A proline in a loop, flanked by a glutamate and a phenylalanine, marked the site where a nanobody (VHH) was modelled against an ABM domain-containing protein from Actinomycetes. The structures here were computed, and every effect on binding is a prediction drawn from them, with nothing measured.

Target sequence: MSNTLVIIAGFVAKPGQEQRLRAELTAMIAPSLAEEGCLGYHPYTDPTRADRMIIVEEWTDAEALDHHFSLPHFKQVAAALNEILAEPFSLRRLTDVPG

Starting nanobody: EVQLVESGGGLVQPGGSLTLSCAASGFTFSTIYMAWYRQAPGKKRELVAGIYPGDVTLYDDSVKGRFTISRDNAKNSVYLQMNSLRAEDTAVYYCARRTEDDDPETYYVWGQGTLVTVSS

With each chain numbered sequentially, that proline was the target's Pro88. The binder's Tyr33 in CDR1 lay against it, Tyr52 in CDR2 covered both Pro88 and Phe89, and Arg98 in CDR3 hydrogen-bonded to its backbone. Along the target's helices, the binder's Pro53 met Phe69, Val56 met Lys75 and Ala78, and Leu58 met Asn82. In CDR3, Glu100 and Asp102 formed salt bridges with the target's Arg92 and Arg52, respectively, while Tyr107 and Tyr108 contacted its Glu87.

The first step combined Pro53Val and Leu58Asn, and against the starting design this variant won on predicted affinity by a wide margin. Both positions kept their target partners, Phe69 and Asn82. In CDR1, Phe29 newly reached the target's Leu91, and Ile32 its Phe69 and Phe89. An amide plausibly suited the polar Asn82 better than leucine did, although this step could not apportion the credit. The variant became the baseline, the design on which further substitutions were made.

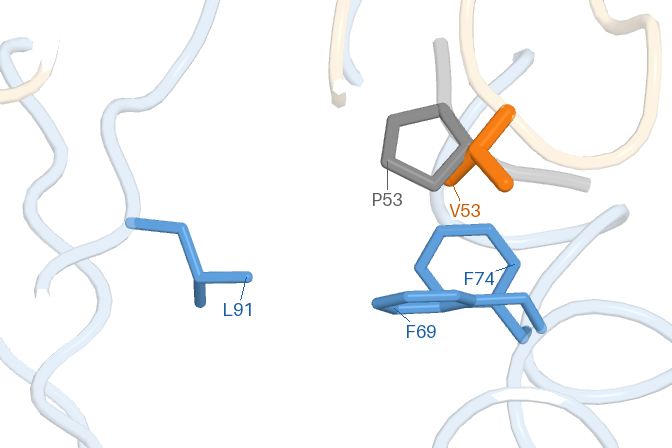
Pro53Val near the target's Phe69, Phe74 and Leu91, with the old side chain in gray, the new one in orange and target residues in blue. These views use one predicted model apiece and draw its polar contacts as dashes; the description keeps to bonds found in a majority of the models.

Next came Tyr33Val with Tyr107Arg, which in silico lowered affinity sharply. The tyrosines had rested against the target's Pro88 and Glu87, respectively, and without them the nanobody could not be placed reliably. Arginine might seem a natural partner for glutamate, but there was no dependable structure in which to check that pairing. The baseline stayed as it was.

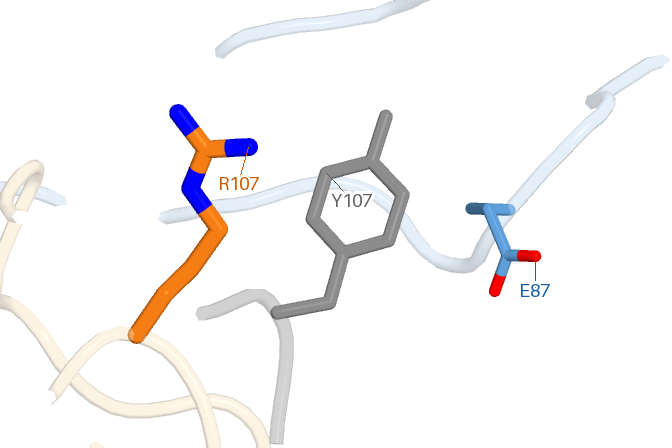
Tyr107Arg beside the target's Glu87, with the variant laid onto the earlier design's pose.

For Tyr33Asn, made alone, predicted binding deteriorated greatly. Again no trustworthy arrangement of the complex emerged, and here a single substitution was responsible. Aromatic rings stack well against proline, so the likely reading was that a small, polar amide could not replace the broad face that Tyr33 offered the target's Pro88.

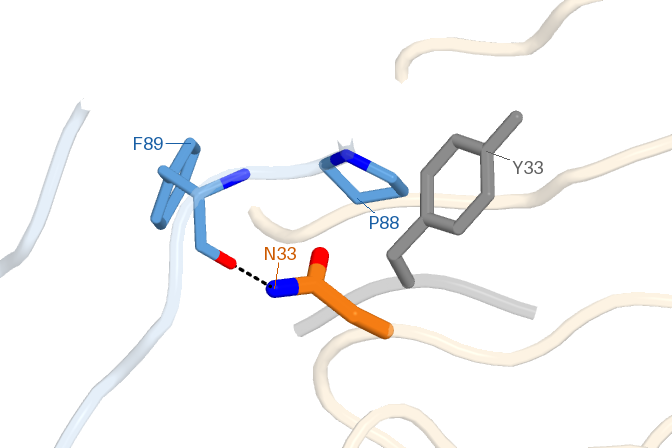
Tyr33Asn with the target's Pro88 and Phe89.

The fourth step paired Thr31Ile with Tyr107Asn, and predicted affinity went up. The contacts did little to explain why. Neither threonine nor isoleucine at position 31 touched the target consistently, and Asn107 only grazed the target's Glu87, against which the tyrosine had lain. Either substitution could have supplied the gain, and both went into the new baseline.

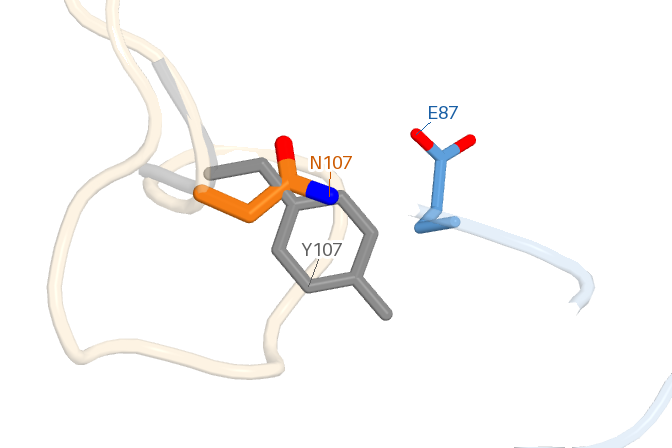
Tyr107Asn next to the target's Glu87.

Together, the Tyr33Ile and Tyr108Met substitutions greatly reduced computed affinity. In this baseline both tyrosines leaned on the target's Pro88, and their replacement left no reliable binding geometry. Since isoleucine and methionine are both hydrophobic, greasy side chains alone were apparently insufficient around the proline. The tyrosines were retained.

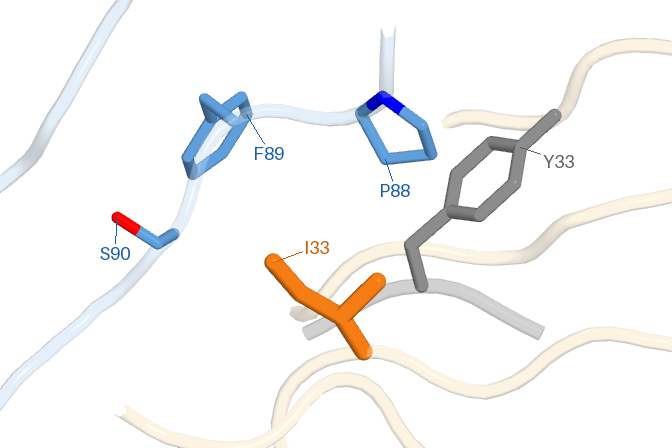
Tyr33Ile with the target's Pro88, Phe89 and Ser90.

The variant carrying Ile32His and Asn58Thr performed far worse than the baseline in the modelling. Ile32 had nestled among the target's Phe69, Phe89 and Leu91, whereas the more polar histidine merely brushed Leu91. Thr58 still met Asn82. Despite new contacts from Ile31 and Gly54, the binder lost the polar links from Thr57, Asp101 and Asp102 to the target's Asn82, Arg92 and Ser90, respectively. Poorer coverage of the hydrophobic patch was one plausible cause, but neither substitution was tested alone.

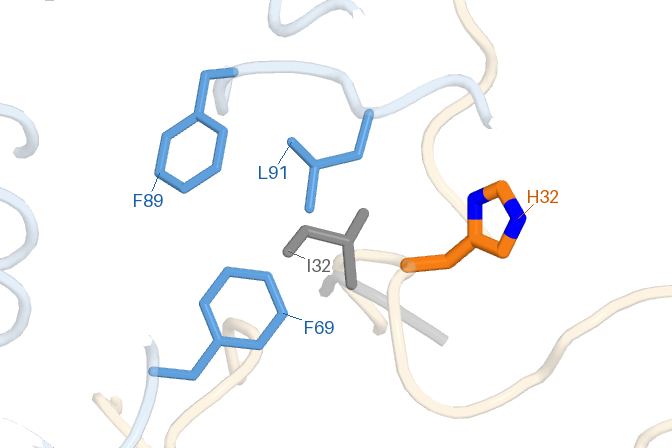
Ile32His with the target's Phe69, Phe89 and Leu91.

Val53Asp and Val56Met followed, and against the baseline this variant lost heavily on predicted affinity. Asp53 scarcely reached the target's Phe69, and Met56 contacted Phe74 and Phe89 in place of the valine's Lys75, Ala78 and Ala79. The nanobody shifted, its Ile32 left both Phe69 and Phe89, and its Thr57 backbone lost the hydrogen bond to Asn82. A carboxylate facing an aromatic ring, a longer chain against the helix, or both could have unseated it.

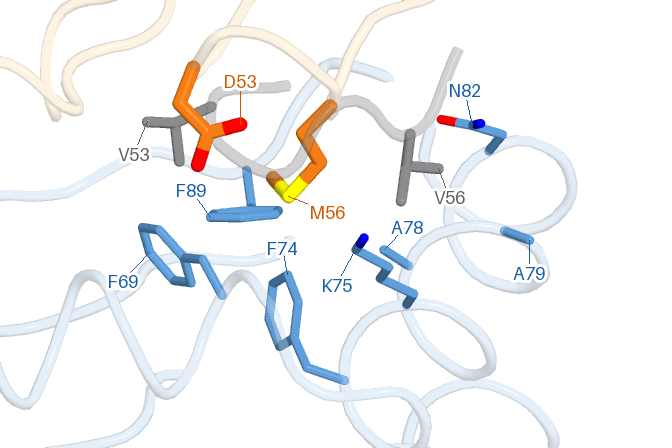
Val53Asp and Val56Met among the target's Phe69, Phe74, Lys75, Ala78, Ala79, Asn82 and Phe89.

In silico, Val53Thr with Asp102Leu lowered affinity. Thr53 stayed against the target's Phe69, though with a hydroxyl replacing a methyl group. Leu102 found the target's Gly10, Val12 and Arg52, but gave up the aspartate's salt bridge to Arg52 and hydrogen bond to Ser90. The added nonpolar contact seemingly did not repay the combined costs, and neither substitution was kept.

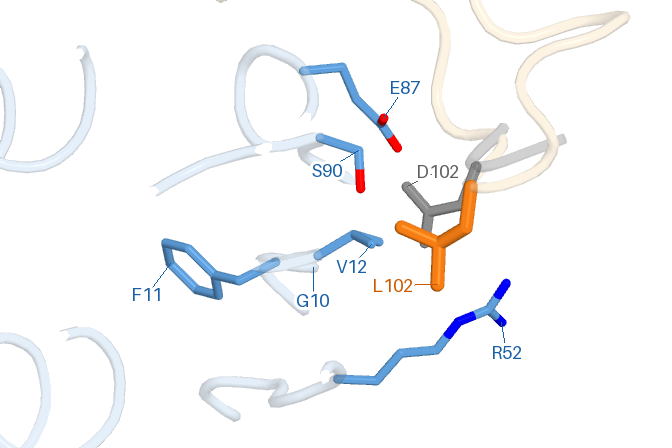
Asp102Leu with nearby target residues, including Gly10, Val12, Arg52 and Ser90.

For the variant with Arg98Gln and Glu100Tyr, modelled binding deteriorated severely. Locally, things looked reasonable: Gln98 kept the arginine's hydrogen bond to the backbone of the target's Pro88 and added one to that of Phe89, while Tyr100 spread over Ser90, Leu91 and Arg92, where glutamate had met only Arg92. However, the binder's Ile32 came away from Phe69, Phe89 and Leu91. The extra CDR3 contacts may have come at the expense of CDR1.

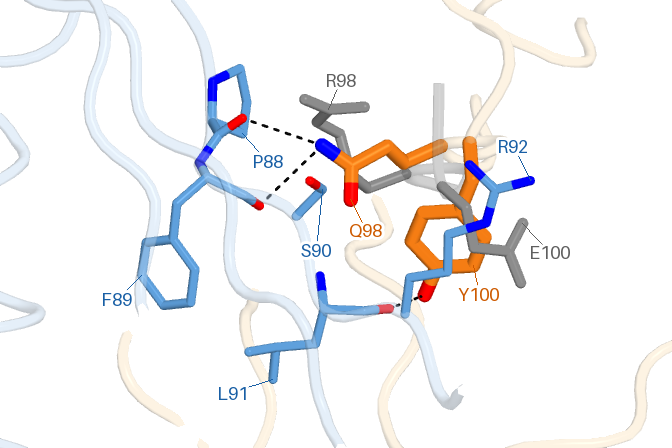
Arg98Gln and Glu100Tyr along the target's segment from Pro88 to Arg92.

The tenth step introduced Asn58Tyr and Tyr108Lys, and predicted affinity went down steeply. The bulky Tyr58 made only glancing contact with the target's Asn82, where asparagine had sat closely. Lys108 traded the tyrosine's contact with Pro88 for a salt bridge to Glu87, while the binder's Asp101 and Asp102 lost their links to Arg92 and Ser90. The new charge pair apparently could not offset these losses, perhaps because water competes well for surface charges.

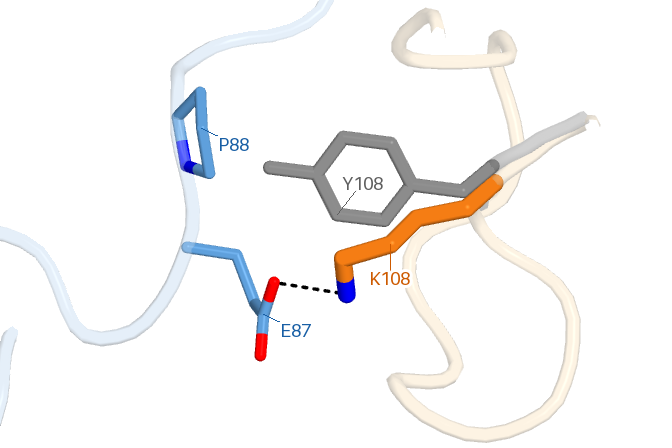
Tyr108Lys beside the target's Glu87 and Pro88.

The Val53Pro substitution, a return to the starting residue, enhanced predicted affinity and gave a new baseline. Proline met the target's Phe69 as valine had, but its surroundings rearranged. The binder's Gly54 backbone gained a hydrogen bond to Lys75, and Ile31 moved onto Phe69 as Ile32 withdrew from the hydrophobic patch. Proline may have held CDR2 in a favorable conformation. Evidently the Ile32 contacts were dispensable in this arrangement, and Leu58Asn now looked the likelier source of the first step's gain, although the background had since changed.

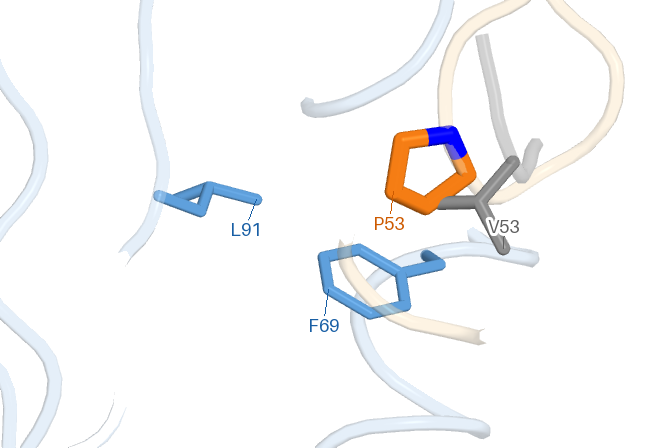
Val53Pro with the target's Phe69 and Leu91.

With Pro53Phe and Tyr108Arg, the nanobody was predicted to perform far worse than the baseline. Phe53 reached the target's Asp66 as well as Phe69, and Arg108 formed a salt bridge with Glu87, which the tyrosine had only skimmed. The binder's Thr57 regained its bond to Asn82, but hydrogen bonds from Tyr52 to the Phe89 backbone and from Gly54 to Lys75 disappeared. The larger ring may have disturbed CDR2, though the arginine's share remained unknown.

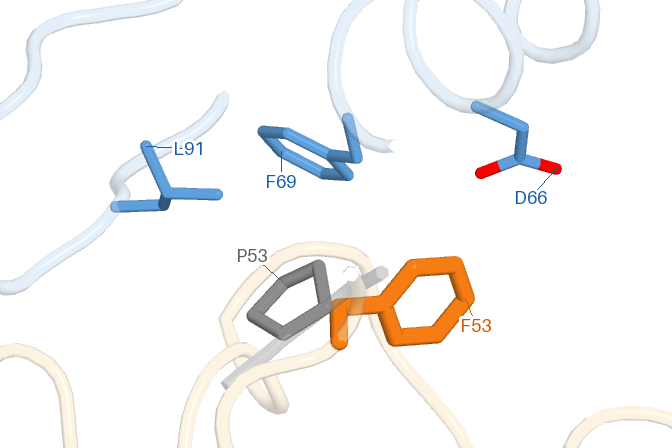
Pro53Phe with the target's Asp66, Phe69 and Leu91.

Against the baseline, the Asp102Asn variant roughly tied on computed affinity. Asparagine preserved the contacts with the target's Val12 and Arg52 while dropping the salt bridge to the latter. This suggested that the charge contributed little so long as a polar side chain of similar shape remained. Asp102 stayed in the baseline.

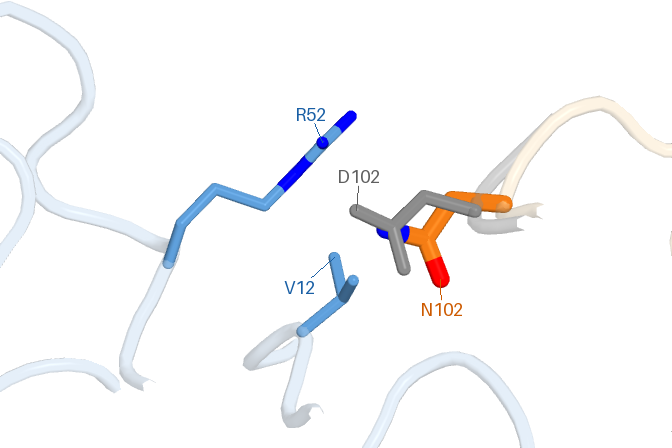
Asp102Asn next to the target's Val12 and Arg52.

Ile31Val came next, and in silico it lowered affinity markedly. Ile31 by now touched the target's Phe69 and Arg92, whereas valine, just one methylene smaller, had no persistent target contact. The isoleucine's extra reach seemed to matter, perhaps especially because the neighboring Ile32 no longer covered Phe69.

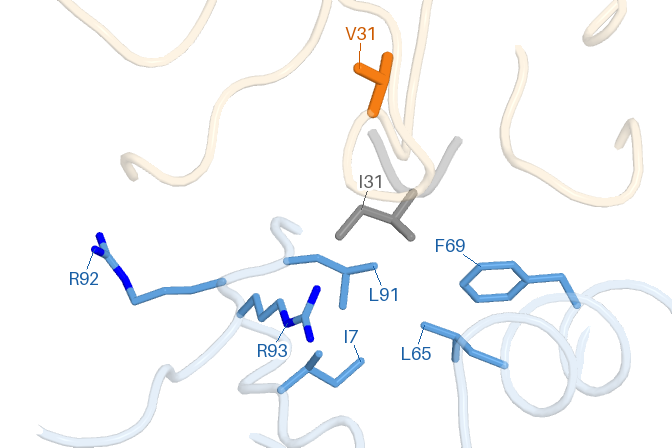
Ile31Val with the target's Ile7, Leu65, Phe69, Leu91, Arg92 and Arg93.

For Thr99Asp, binding was expected to deteriorate greatly. Threonine had only a marginal contact with the target's Ser90, and aspartate had no steady one, too small a local difference to explain the result. The binder's Gly54 also lost its hydrogen bond to Lys75. The effect may have been indirect, with another negative charge beside the binder's Glu100, Asp101 and Asp102 altering the shape of CDR3.

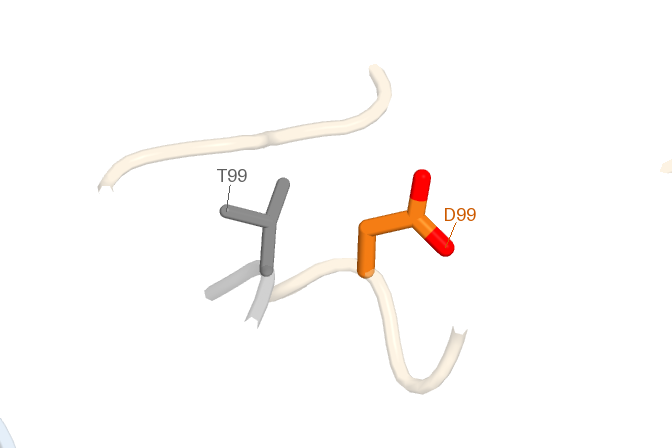
Thr99Asp, with no target residue close enough to be drawn.

Predicted affinity for the Arg98Tyr variant went down. Tyrosine kept contact with the target's Ser90, lay against Pro88 and hydrogen-bonded to Glu87, but the arginine's bond to the Pro88 backbone was gone. Elsewhere, the binder's Thr57 bonded to Asn82 and Asp102 lost its salt bridge with Arg52. Because that bridge had seemed expendable, the loss of arginine's own bonding or charge was the likelier cause.

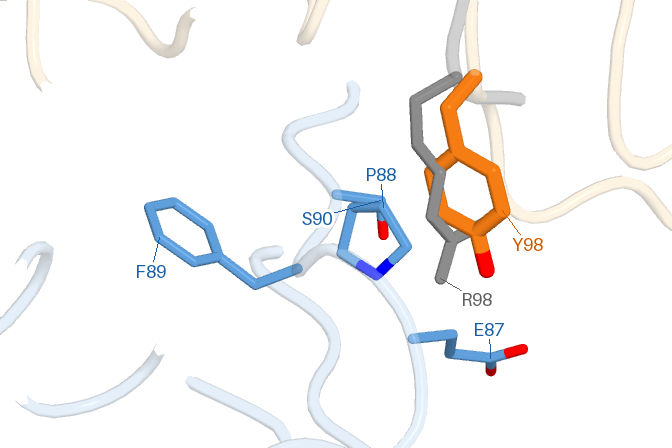
Arg98Tyr with the target's Glu87, Pro88, Phe89 and Ser90.

The best design overall was therefore the baseline from the eleventh step, which differed from the start by Thr31Ile, Leu58Asn and Tyr107Asn. It was predicted to bind far better than the starting nanobody, with a confidently modelled interface in which Asn107 hydrogen-bonded to the target's Glu87.

Final nanobody: EVQLVESGGGLVQPGGSLTLSCAASGFTFSIIYMAWYRQAPGKKRELVAGIYPGDVTNYDDSVKGRFTISRDNAKNSVYLQMNSLRAEDTAVYYCARRTEDDDPETNYVWGQGTLVTVSS

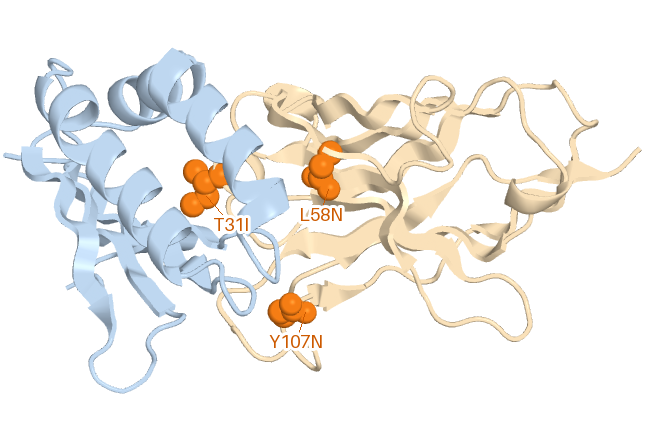
The whole final complex, with the target in pale blue, the binder in pale orange and the side chains that differ from the start as orange spheres.

Taken together, the predictions favored a binder that held the target's Pro88 and Phe89 with the aromatic Tyr33 and Tyr52, supported by Arg98 bonding to the loop's backbone. The target's Phe69 was best served by nonpolar partners, an isoleucine at binder position 31 and a compact, rigid proline at 53. Along the adjoining helix, the preferred design used the Gly54 backbone for Lys75, the small hydrophobic Val56 for Ala78 and Ala79, and the amide of Asn58 for Asn82. In CDR3 it kept Glu100 against the target's Arg92 and Asn107 beside Glu87, and accepted either aspartate or asparagine at 102.

The predictions argued most directly against replacing the binder's Tyr33, shortening Ile31, placing aspartate at 99 or exchanging Arg98 for tyrosine. Polar or bulky residues at 53, larger ones at 56 and 58, and positive charges aimed at the target's Glu87 also fared poorly, though these were tried only in pairs. Extra contacts and new salt bridges were no guarantee of better predicted binding when the existing fit was disturbed.